# A minibinder against a Mesorhizobium helix-turn-helix protein

The target was a helix-turn-helix domain-containing protein from Mesorhizobium.

Target sequence: MPDINATQRTRLLRLKDAIASLRGLNLDHLVSLLTIAADPGLSVNELAEKTNTPQASTSRYVAVLAGRYQTDAAEPPIALVTQEISADDPRRRALYLTPEGHQAIMAIINVDEPTSGTEGEAA

Starting binder: HETLLEKLRKIRRKFGKVYESMPGPPRNAAPRASVAEFRRKLKRLLRFIRRMERLLEREEEAARRQ

All structures and binding changes described here came from a model's prediction of each complex, and none was measured.

## The faces of the two helices

In this binder, p.Ile11Glu was predicted to reduce binding sharply. Ile11, on helix 1, had rested against target Leu27, and the mutant could not be placed reliably on the target. A carboxylate was probably a poor neighbour for that hydrophobic surface. The starting design remained the parent, the best design so far and the basis for the next mutant.

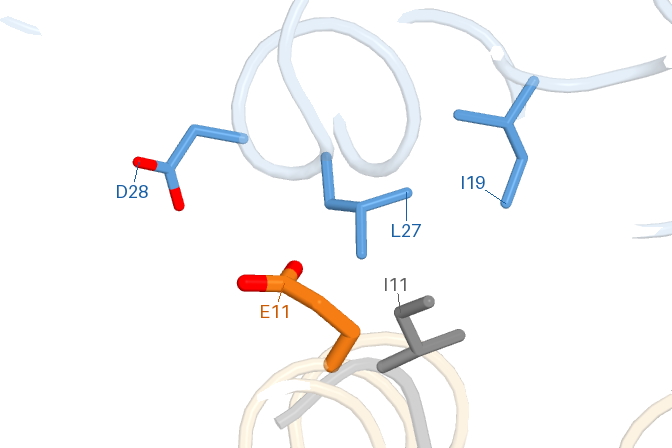
The p.Ile11Glu site, with the old side chain in gray, the new one in orange, and target Ile19, Leu27 and Asp28 in blue. Throughout, dashed lines are the polar contacts of just the one model drawn; the text counts only contacts that most of the models share.

The binder with p.Arg32Glu and p.Phe48Tyr, both on helix 2, was predicted to underperform the parent. Arg32 had only grazed target Pro40, whereas Phe48 had lain against target Arg11 and Leu12. The mutant's position was uncertain, and the charge reversal could not be separated from the added hydroxyl.

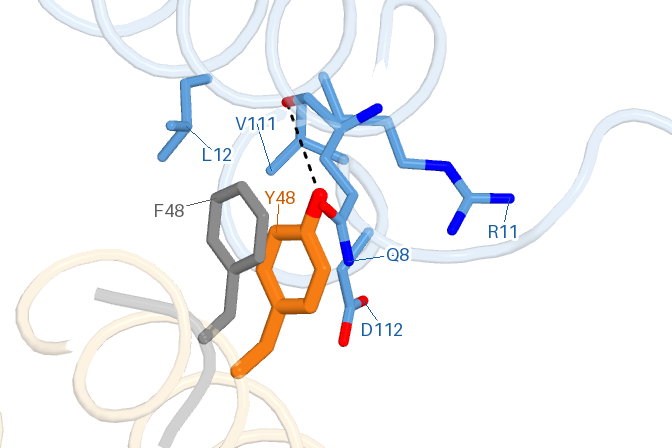
The p.Phe48Tyr replacement beside target Gln8, Arg11, Leu12, Val111 and Asp112.

For p.Leu4Met together with p.Phe48Tyr, the computed effect on binding was strongly unfavorable. Leu4, on helix 1, had made only glancing contact with target Leu12 and Lys16, and again no dependable complex emerged. Suspicion fell on the shared tyrosine, whose hydroxyl might have been costly to bury, but it was never tested alone.

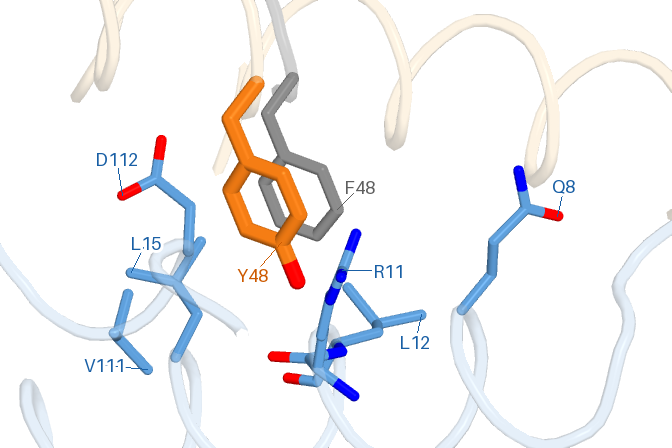
The p.Phe48Tyr replacement with target Gln8, Arg11, Leu12 and Leu15 among its neighbours.

On its own, p.Leu45Asn reduced predicted binding. Leu45, on helix 2, had nestled among target Leu15, Ile108 and Ile109. The mutant had no well-defined binding mode, plausibly because an amide would have had to shed water among side chains unable to hydrogen-bond with it.

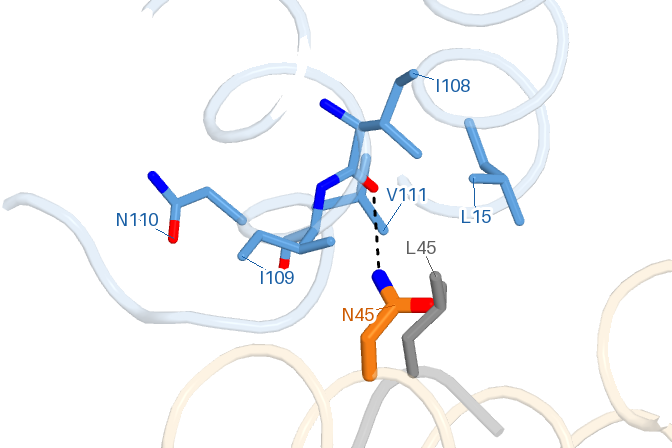
The p.Leu45Asn replacement among target Leu15, Ile108, Ile109, Asn110 and Val111.

## The loop and the ends of helix 2

The binder with p.Asn28Val and p.Pro31Lys was predicted to outbind the parent by a wide margin. Neither Asn28 in the loop nor Pro31 early in helix 2 had held a consistent contact. Lys31 now leaned on target Pro40, and Val28 brushed target Pro40, Gly41 and Tyr96. Nearby, binder Arg27 gained packing against target Pro40 and a backbone hydrogen bond to Asp39, while binder Ser21 gained a backbone hydrogen bond to target Lys50. The whole loop seemed to have settled against the target, although neither replacement could be credited separately. Both were carried forward.

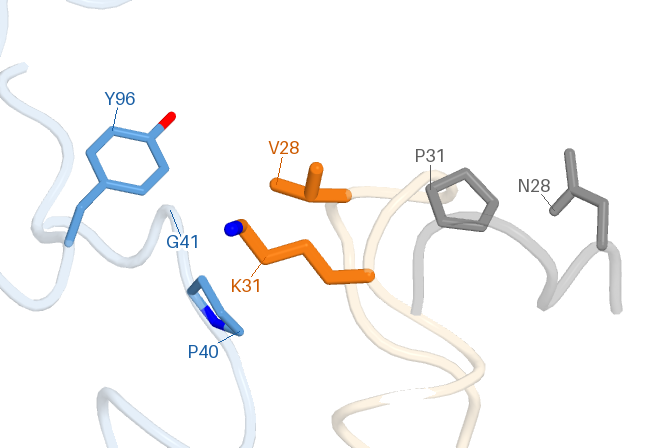
The p.Asn28Val and p.Pro31Lys replacements near target Pro40, Gly41 and Tyr96, with the old binder superposed on the new pose.

The modelled effect of p.Leu56Tyr, toward the far end of helix 2, was favorable for binding. Leu56 had packed against target Ile4, while the tyrosine only skimmed Ile4 and Leu12. Binder Leu55 lost its packing on target Ile4, but binder Leu45 gained contact with target Leu15, as did binder Glu59 with target Met1. The benefit may therefore have come from how the helix sat more than from the ring itself. This mutant became the parent.

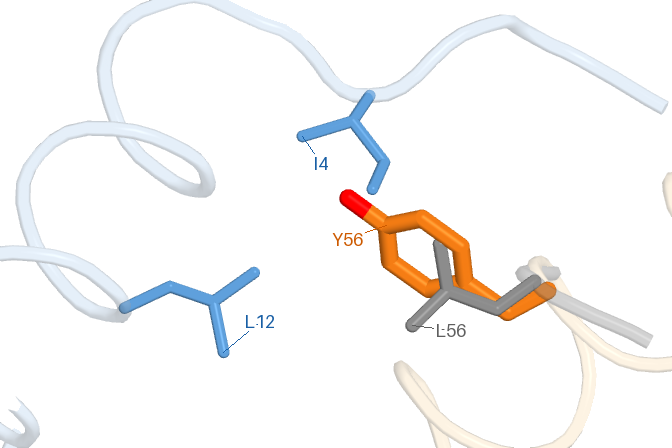
The p.Leu56Tyr replacement beside target Ile4 and Leu12.

In this binder, p.Arg27Tyr with p.Lys31Leu was predicted to weaken binding severely. In the parent's loop, Arg27 had formed salt bridges with target Asp39 and Glu46 and lain along Pro40, Gly41 and Leu42, despite the like charge of target Arg92 nearby. Binder Lys31 had rested on target Pro40. The mutant could not be positioned with confidence. Removing positive charge beside an acidic patch was a likely cause, though each replacement's share was unknown.

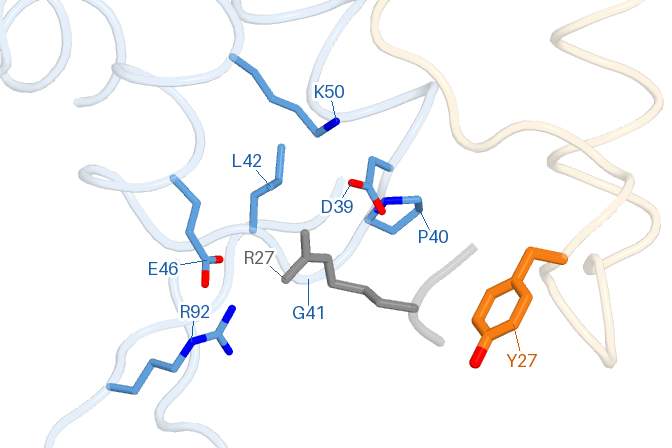
The p.Arg27Tyr mutant overlaid on the earlier design's pose, near target Asp39, Pro40, Leu42, Glu46 and Arg92.

## The central patch and its margins

The binder with p.Phe38Leu fell far below the parent in predicted binding. From helix 2, Phe38 had spanned target Leu34, Ala37, Ala38, Ile105 and Ile109, but leucine reached only the alanines. The salt bridge from binder Arg27 to target Asp39 and the hydrogen bond from binder Ser21 to target Lys50 also disappeared. Leucine was apparently too small to fill this hydrophobic site.

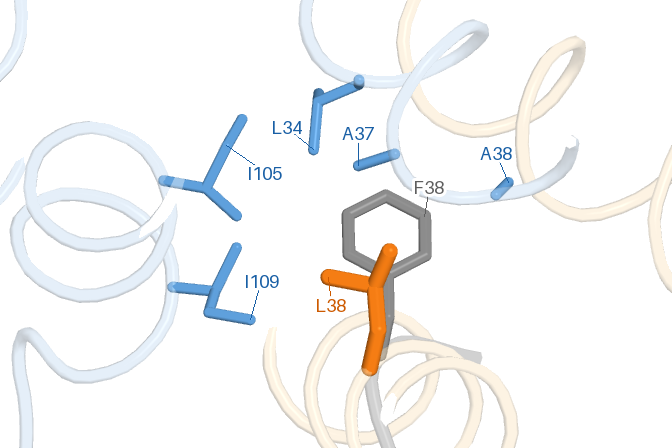
The p.Phe38Leu replacement among target Leu34, Ala37, Ala38, Ile105 and Ile109.

Pairing p.Lys14Tyr with p.Leu55Tyr had an unfavorable effect on computed binding. On helix 1, Tyr14 kept the lysine's contacts with target Leu27 and Val31 but merely lay against Asp28, where there had been a salt bridge. On helix 2, Leu55 had grazed target Pro2, Ile4 and Gln8, whereas Tyr55 packed against Asp3 and Ile4 and hydrogen-bonded to Asp3. The lost charge pair may have outweighed these gains, but neither replacement was isolated.

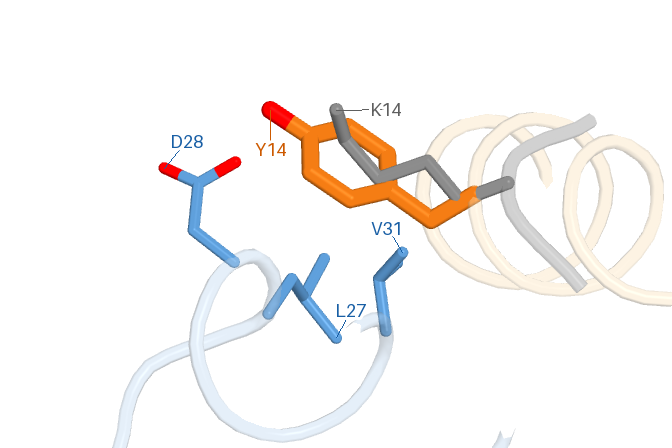
The p.Lys14Tyr replacement facing target Leu27, Asp28 and Val31.

Together, p.Val18Tyr and p.Met22Glu were predicted to reduce binding greatly. Val18, on helix 1, had fitted against target Val31 and Leu34, while the tyrosine only just reached Thr35 and Lys50. In the loop, Met22 had covered target Ala38, and glutamate found no lasting partner. Binder Lys14, Ser21 and Arg27 lost contacts too, although Val28 and Arg39 gained some. Excess bulk, a misplaced charge or both could have been responsible.

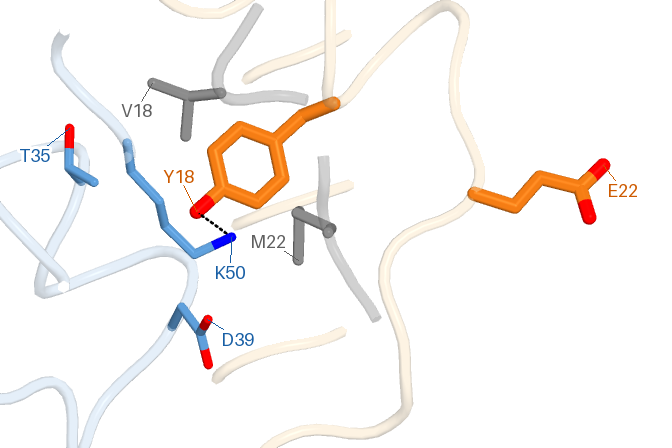
The p.Val18Tyr and p.Met22Glu replacements near target Thr35, Asp39 and Lys50, with the old binder superposed on the new pose.

The binder with p.Phe38Trp was expected to bind far less well than the parent. Tryptophan kept all of phenylalanine's partners and added target Met106, so its own contacts did not explain the result. Binder Arg27, however, no longer lay on target Pro40 and Gly41. The larger ring may have disturbed the seating of the loop, even as other contacts formed.

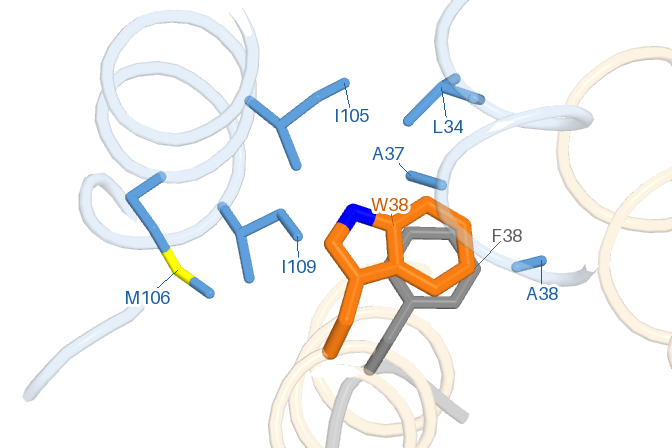
The p.Phe38Trp replacement among target Leu34, Ala37, Ala38, Ile105, Met106 and Ile109.

For p.Ile11Trp, the predicted effect on binding was about neutral. The indole retained isoleucine's contact with target Leu27 and extended to Leu15, Lys16 and Ile19. Helix 1 gained further contacts, while binder Met52 lost target Leu12. Set beside the earlier glutamate, this suggested that the site accepted hydrophobic bulk without rewarding it. The parent kept Ile11.

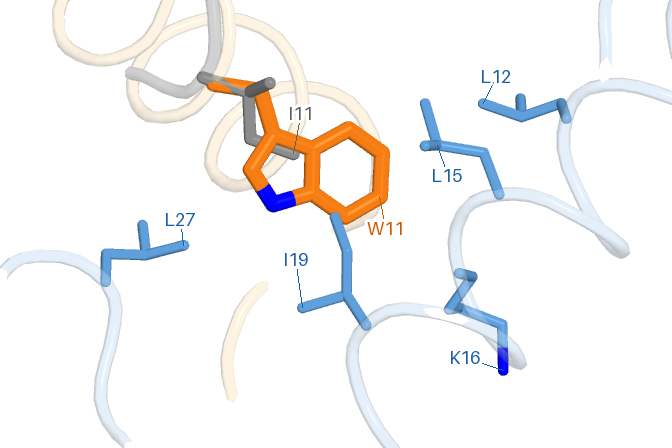
The p.Ile11Trp replacement beside target Leu12, Leu15, Lys16, Ile19 and Leu27.

In this binder, p.Val28Ala with p.Phe48Ile cut modelled binding steeply. Val28 had only a light hold on the target around Pro40, but Phe48 had been pressed against target Gln8, Arg11, Leu12 and Val111. The mutant gave no trustworthy arrangement to inspect. A β-branched side chain may have been a poor substitute for the flat ring, though the loop replacement could also have contributed.

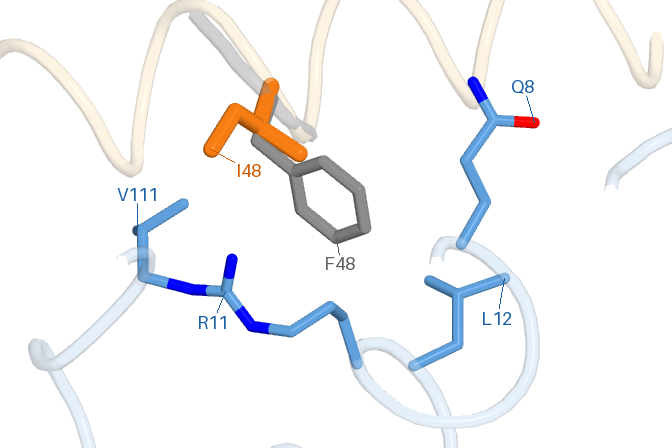
The p.Phe48Ile mutant overlaid on the earlier design's pose, beside target Gln8, Arg11, Leu12 and Val111.

The binder with p.Lys14Ile and p.Phe38Tyr was predicted to trail the parent by a long way. Ile14 still touched target Leu27 and Val31 but could not pair with Asp28. Tyr38 kept most of phenylalanine's partners but lost target Leu34. Binder Leu45 also came away from target Leu15 and Ile109, and binder Ile11 from target Leu27. Either the missing salt bridge or a hydroxyl in a nonpolar site might have loosened the fit.

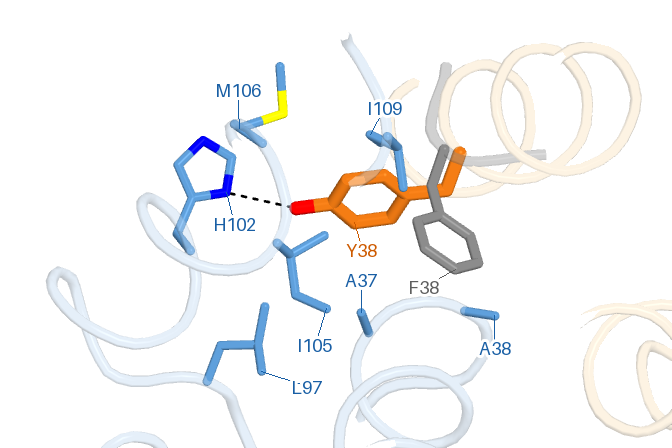
The p.Phe38Tyr replacement with surrounding target residues including Ala37, Ala38, His102, Ile105 and Ile109.

## The loop and the adjoining helices

The computed effect of p.Arg27Ala was strongly unfavorable for binding. Alanine made no stable contact, giving up the salt bridges to target Asp39 and Glu46 and the packing along Pro40 to Leu42. Binder Lys31 and Val35 also let go of target Pro40. This single replacement suggested that the arginine anchored its whole neighbourhood, in keeping with the earlier mutant that had tyrosine here.

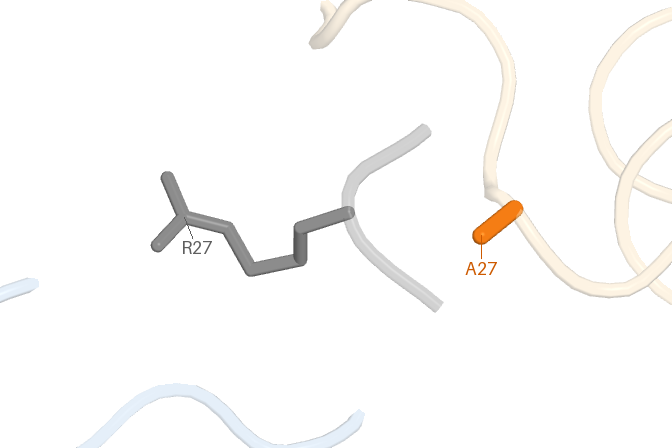
The p.Arg27Ala replacement, with the old binder superposed on the new pose and no target residue near enough to draw.

In this binder, p.Val18Ser was predicted to lower binding greatly. Serine exchanged valine's packing on target Val31 and Leu34 for a hydrogen bond to the backbone of target Lys50. Binder Arg39 gained contact with target Ala38, but binder Arg27 left target Pro40. Taken with the earlier tyrosine, this pointed to a preference for a compact nonpolar side chain.

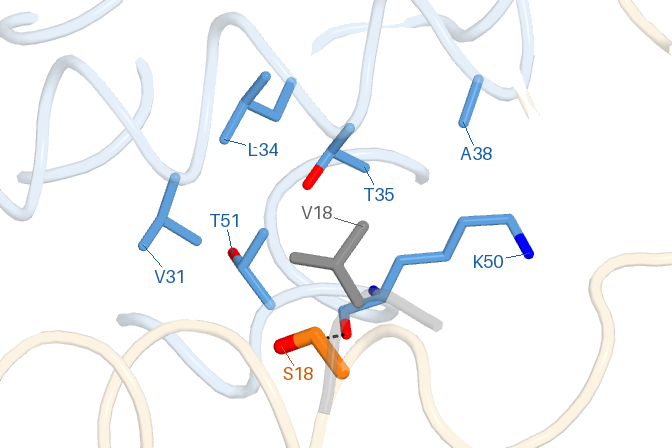
The p.Val18Ser replacement near target Val31, Leu34, Thr35 and Lys50.

The binder with p.Pro26Ser and p.Phe48Leu fell far short of the parent in modelled binding. Pro26, in the loop, had scarcely met target Asp39, while Phe48 had occupied its site by target Arg11 and Leu12. No reliable placement was found for the mutant. Every mutant lacking Phe48 had behaved this way, but each carried another replacement, and here losing proline might also have slackened the loop.

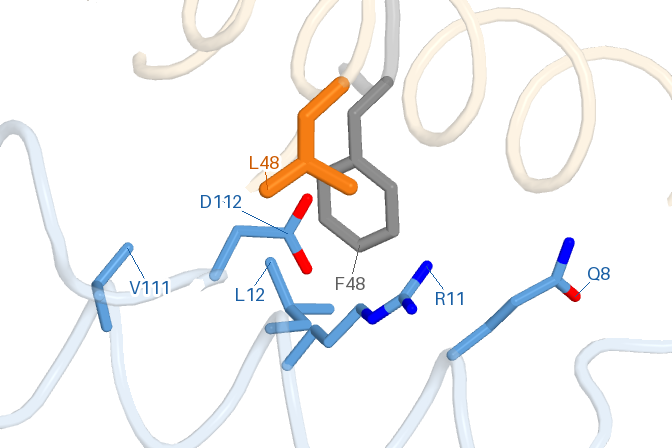
The p.Phe48Leu replacement beside target Gln8, Arg11, Leu12, Val111 and Asp112.

For p.Pro25Glu, the predicted effect on binding was favorable. Neither proline nor glutamate at this loop position made a persistent contact with the target. Binder Lys31 gained target Tyr96, while binder Ile11, Phe15 and Val18 lost target Leu27, Leu30 and Val31, respectively. These changes offered no clear explanation, although a freer backbone may have let the loop adjust. The mutant became the parent.

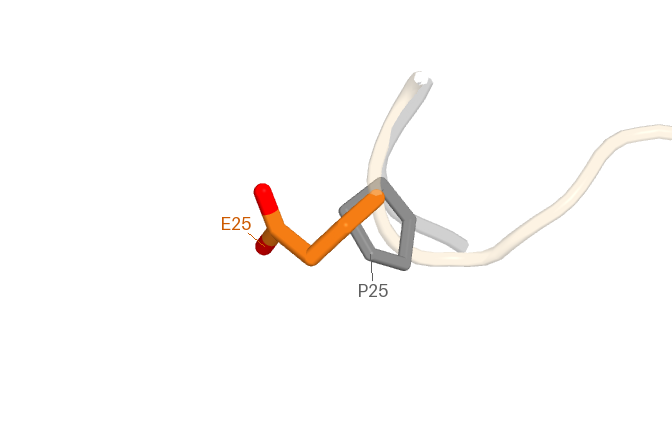
The p.Pro25Glu replacement, with no target residue near enough to draw.

In this binder, p.Lys31Tyr was predicted to reduce binding sharply. Lys31 had lain against target Pro40 and Tyr96, and tyrosine held on to neither. The binder shifted, and its distant Tyr56 and Glu59 lost their contacts with target Pro2 and Met1, respectively. Lysine's flexible chain or its charge probably suited this spot better than a rigid ring, and the parent was retained.

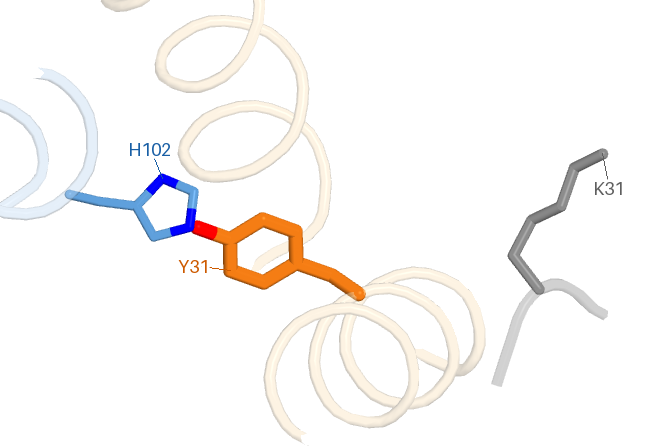
The p.Lys31Tyr replacement near target His102, with the old binder superposed on the new pose.

## The interface as a whole

The best design carried p.Pro25Glu, p.Asn28Val, p.Pro31Lys and p.Leu56Tyr. It was predicted to bind far better than the starting binder, through a confidently modelled interface.

Final binder: HETLLEKLRKIRRKFGKVYESMPGEPRVAAKRASVAEFRRKLKRLLRFIRRMERLYEREEEAARRQ

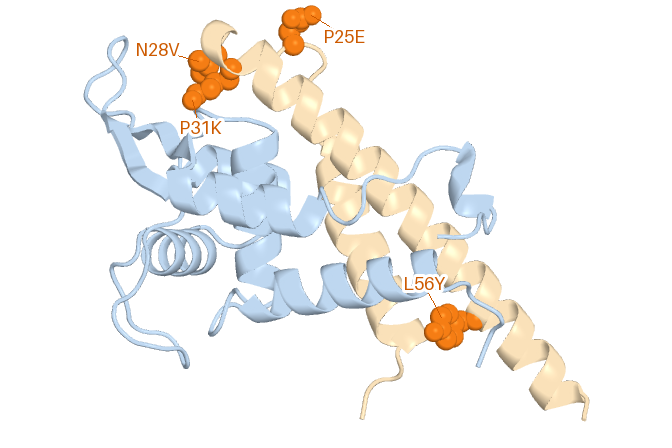
The final complex, with the target in pale blue, the binder in pale orange, and the side chains that differ from the start as orange spheres.

The predictions favored a closely fitted hydrophobic face on binder helix 2. Phe38 bridged the target surfaces around Leu34 and Ile105, and both a smaller and a larger side chain did much worse there. Leu45 suited target Leu15, Ile108 and Ile109 better than a polar amide did. Phe48, against target Gln8, Arg11 and Leu12, also appeared worth keeping, although that evidence came only from paired replacements.

On helix 1, they favored a compact hydrophobic residue at position 18 and an uncharged hydrophobic one at position 11, where extra size brought no clear gain. Lysine seemed preferable at position 14, but it was never replaced alone, and its salt bridge to target Asp28 was absent from the final model.

Around the loop, they favored Arg27 against target Asp39 and Glu46, and Lys31, introduced together with Val28, against target Pro40 and Tyr96. Binder Glu25 in the loop and Tyr56 on helix 2 each improved predicted binding with little or no direct contact. The changes to avoid were polar or charged groups on the hydrophobic face, resizing Phe38, and removing the long basic side chains at binder positions 27 and 31. Extra contacts alone were a poor guide, since several mutants gained them while loosening the loop's hold around target Pro40 and were predicted to bind far worse.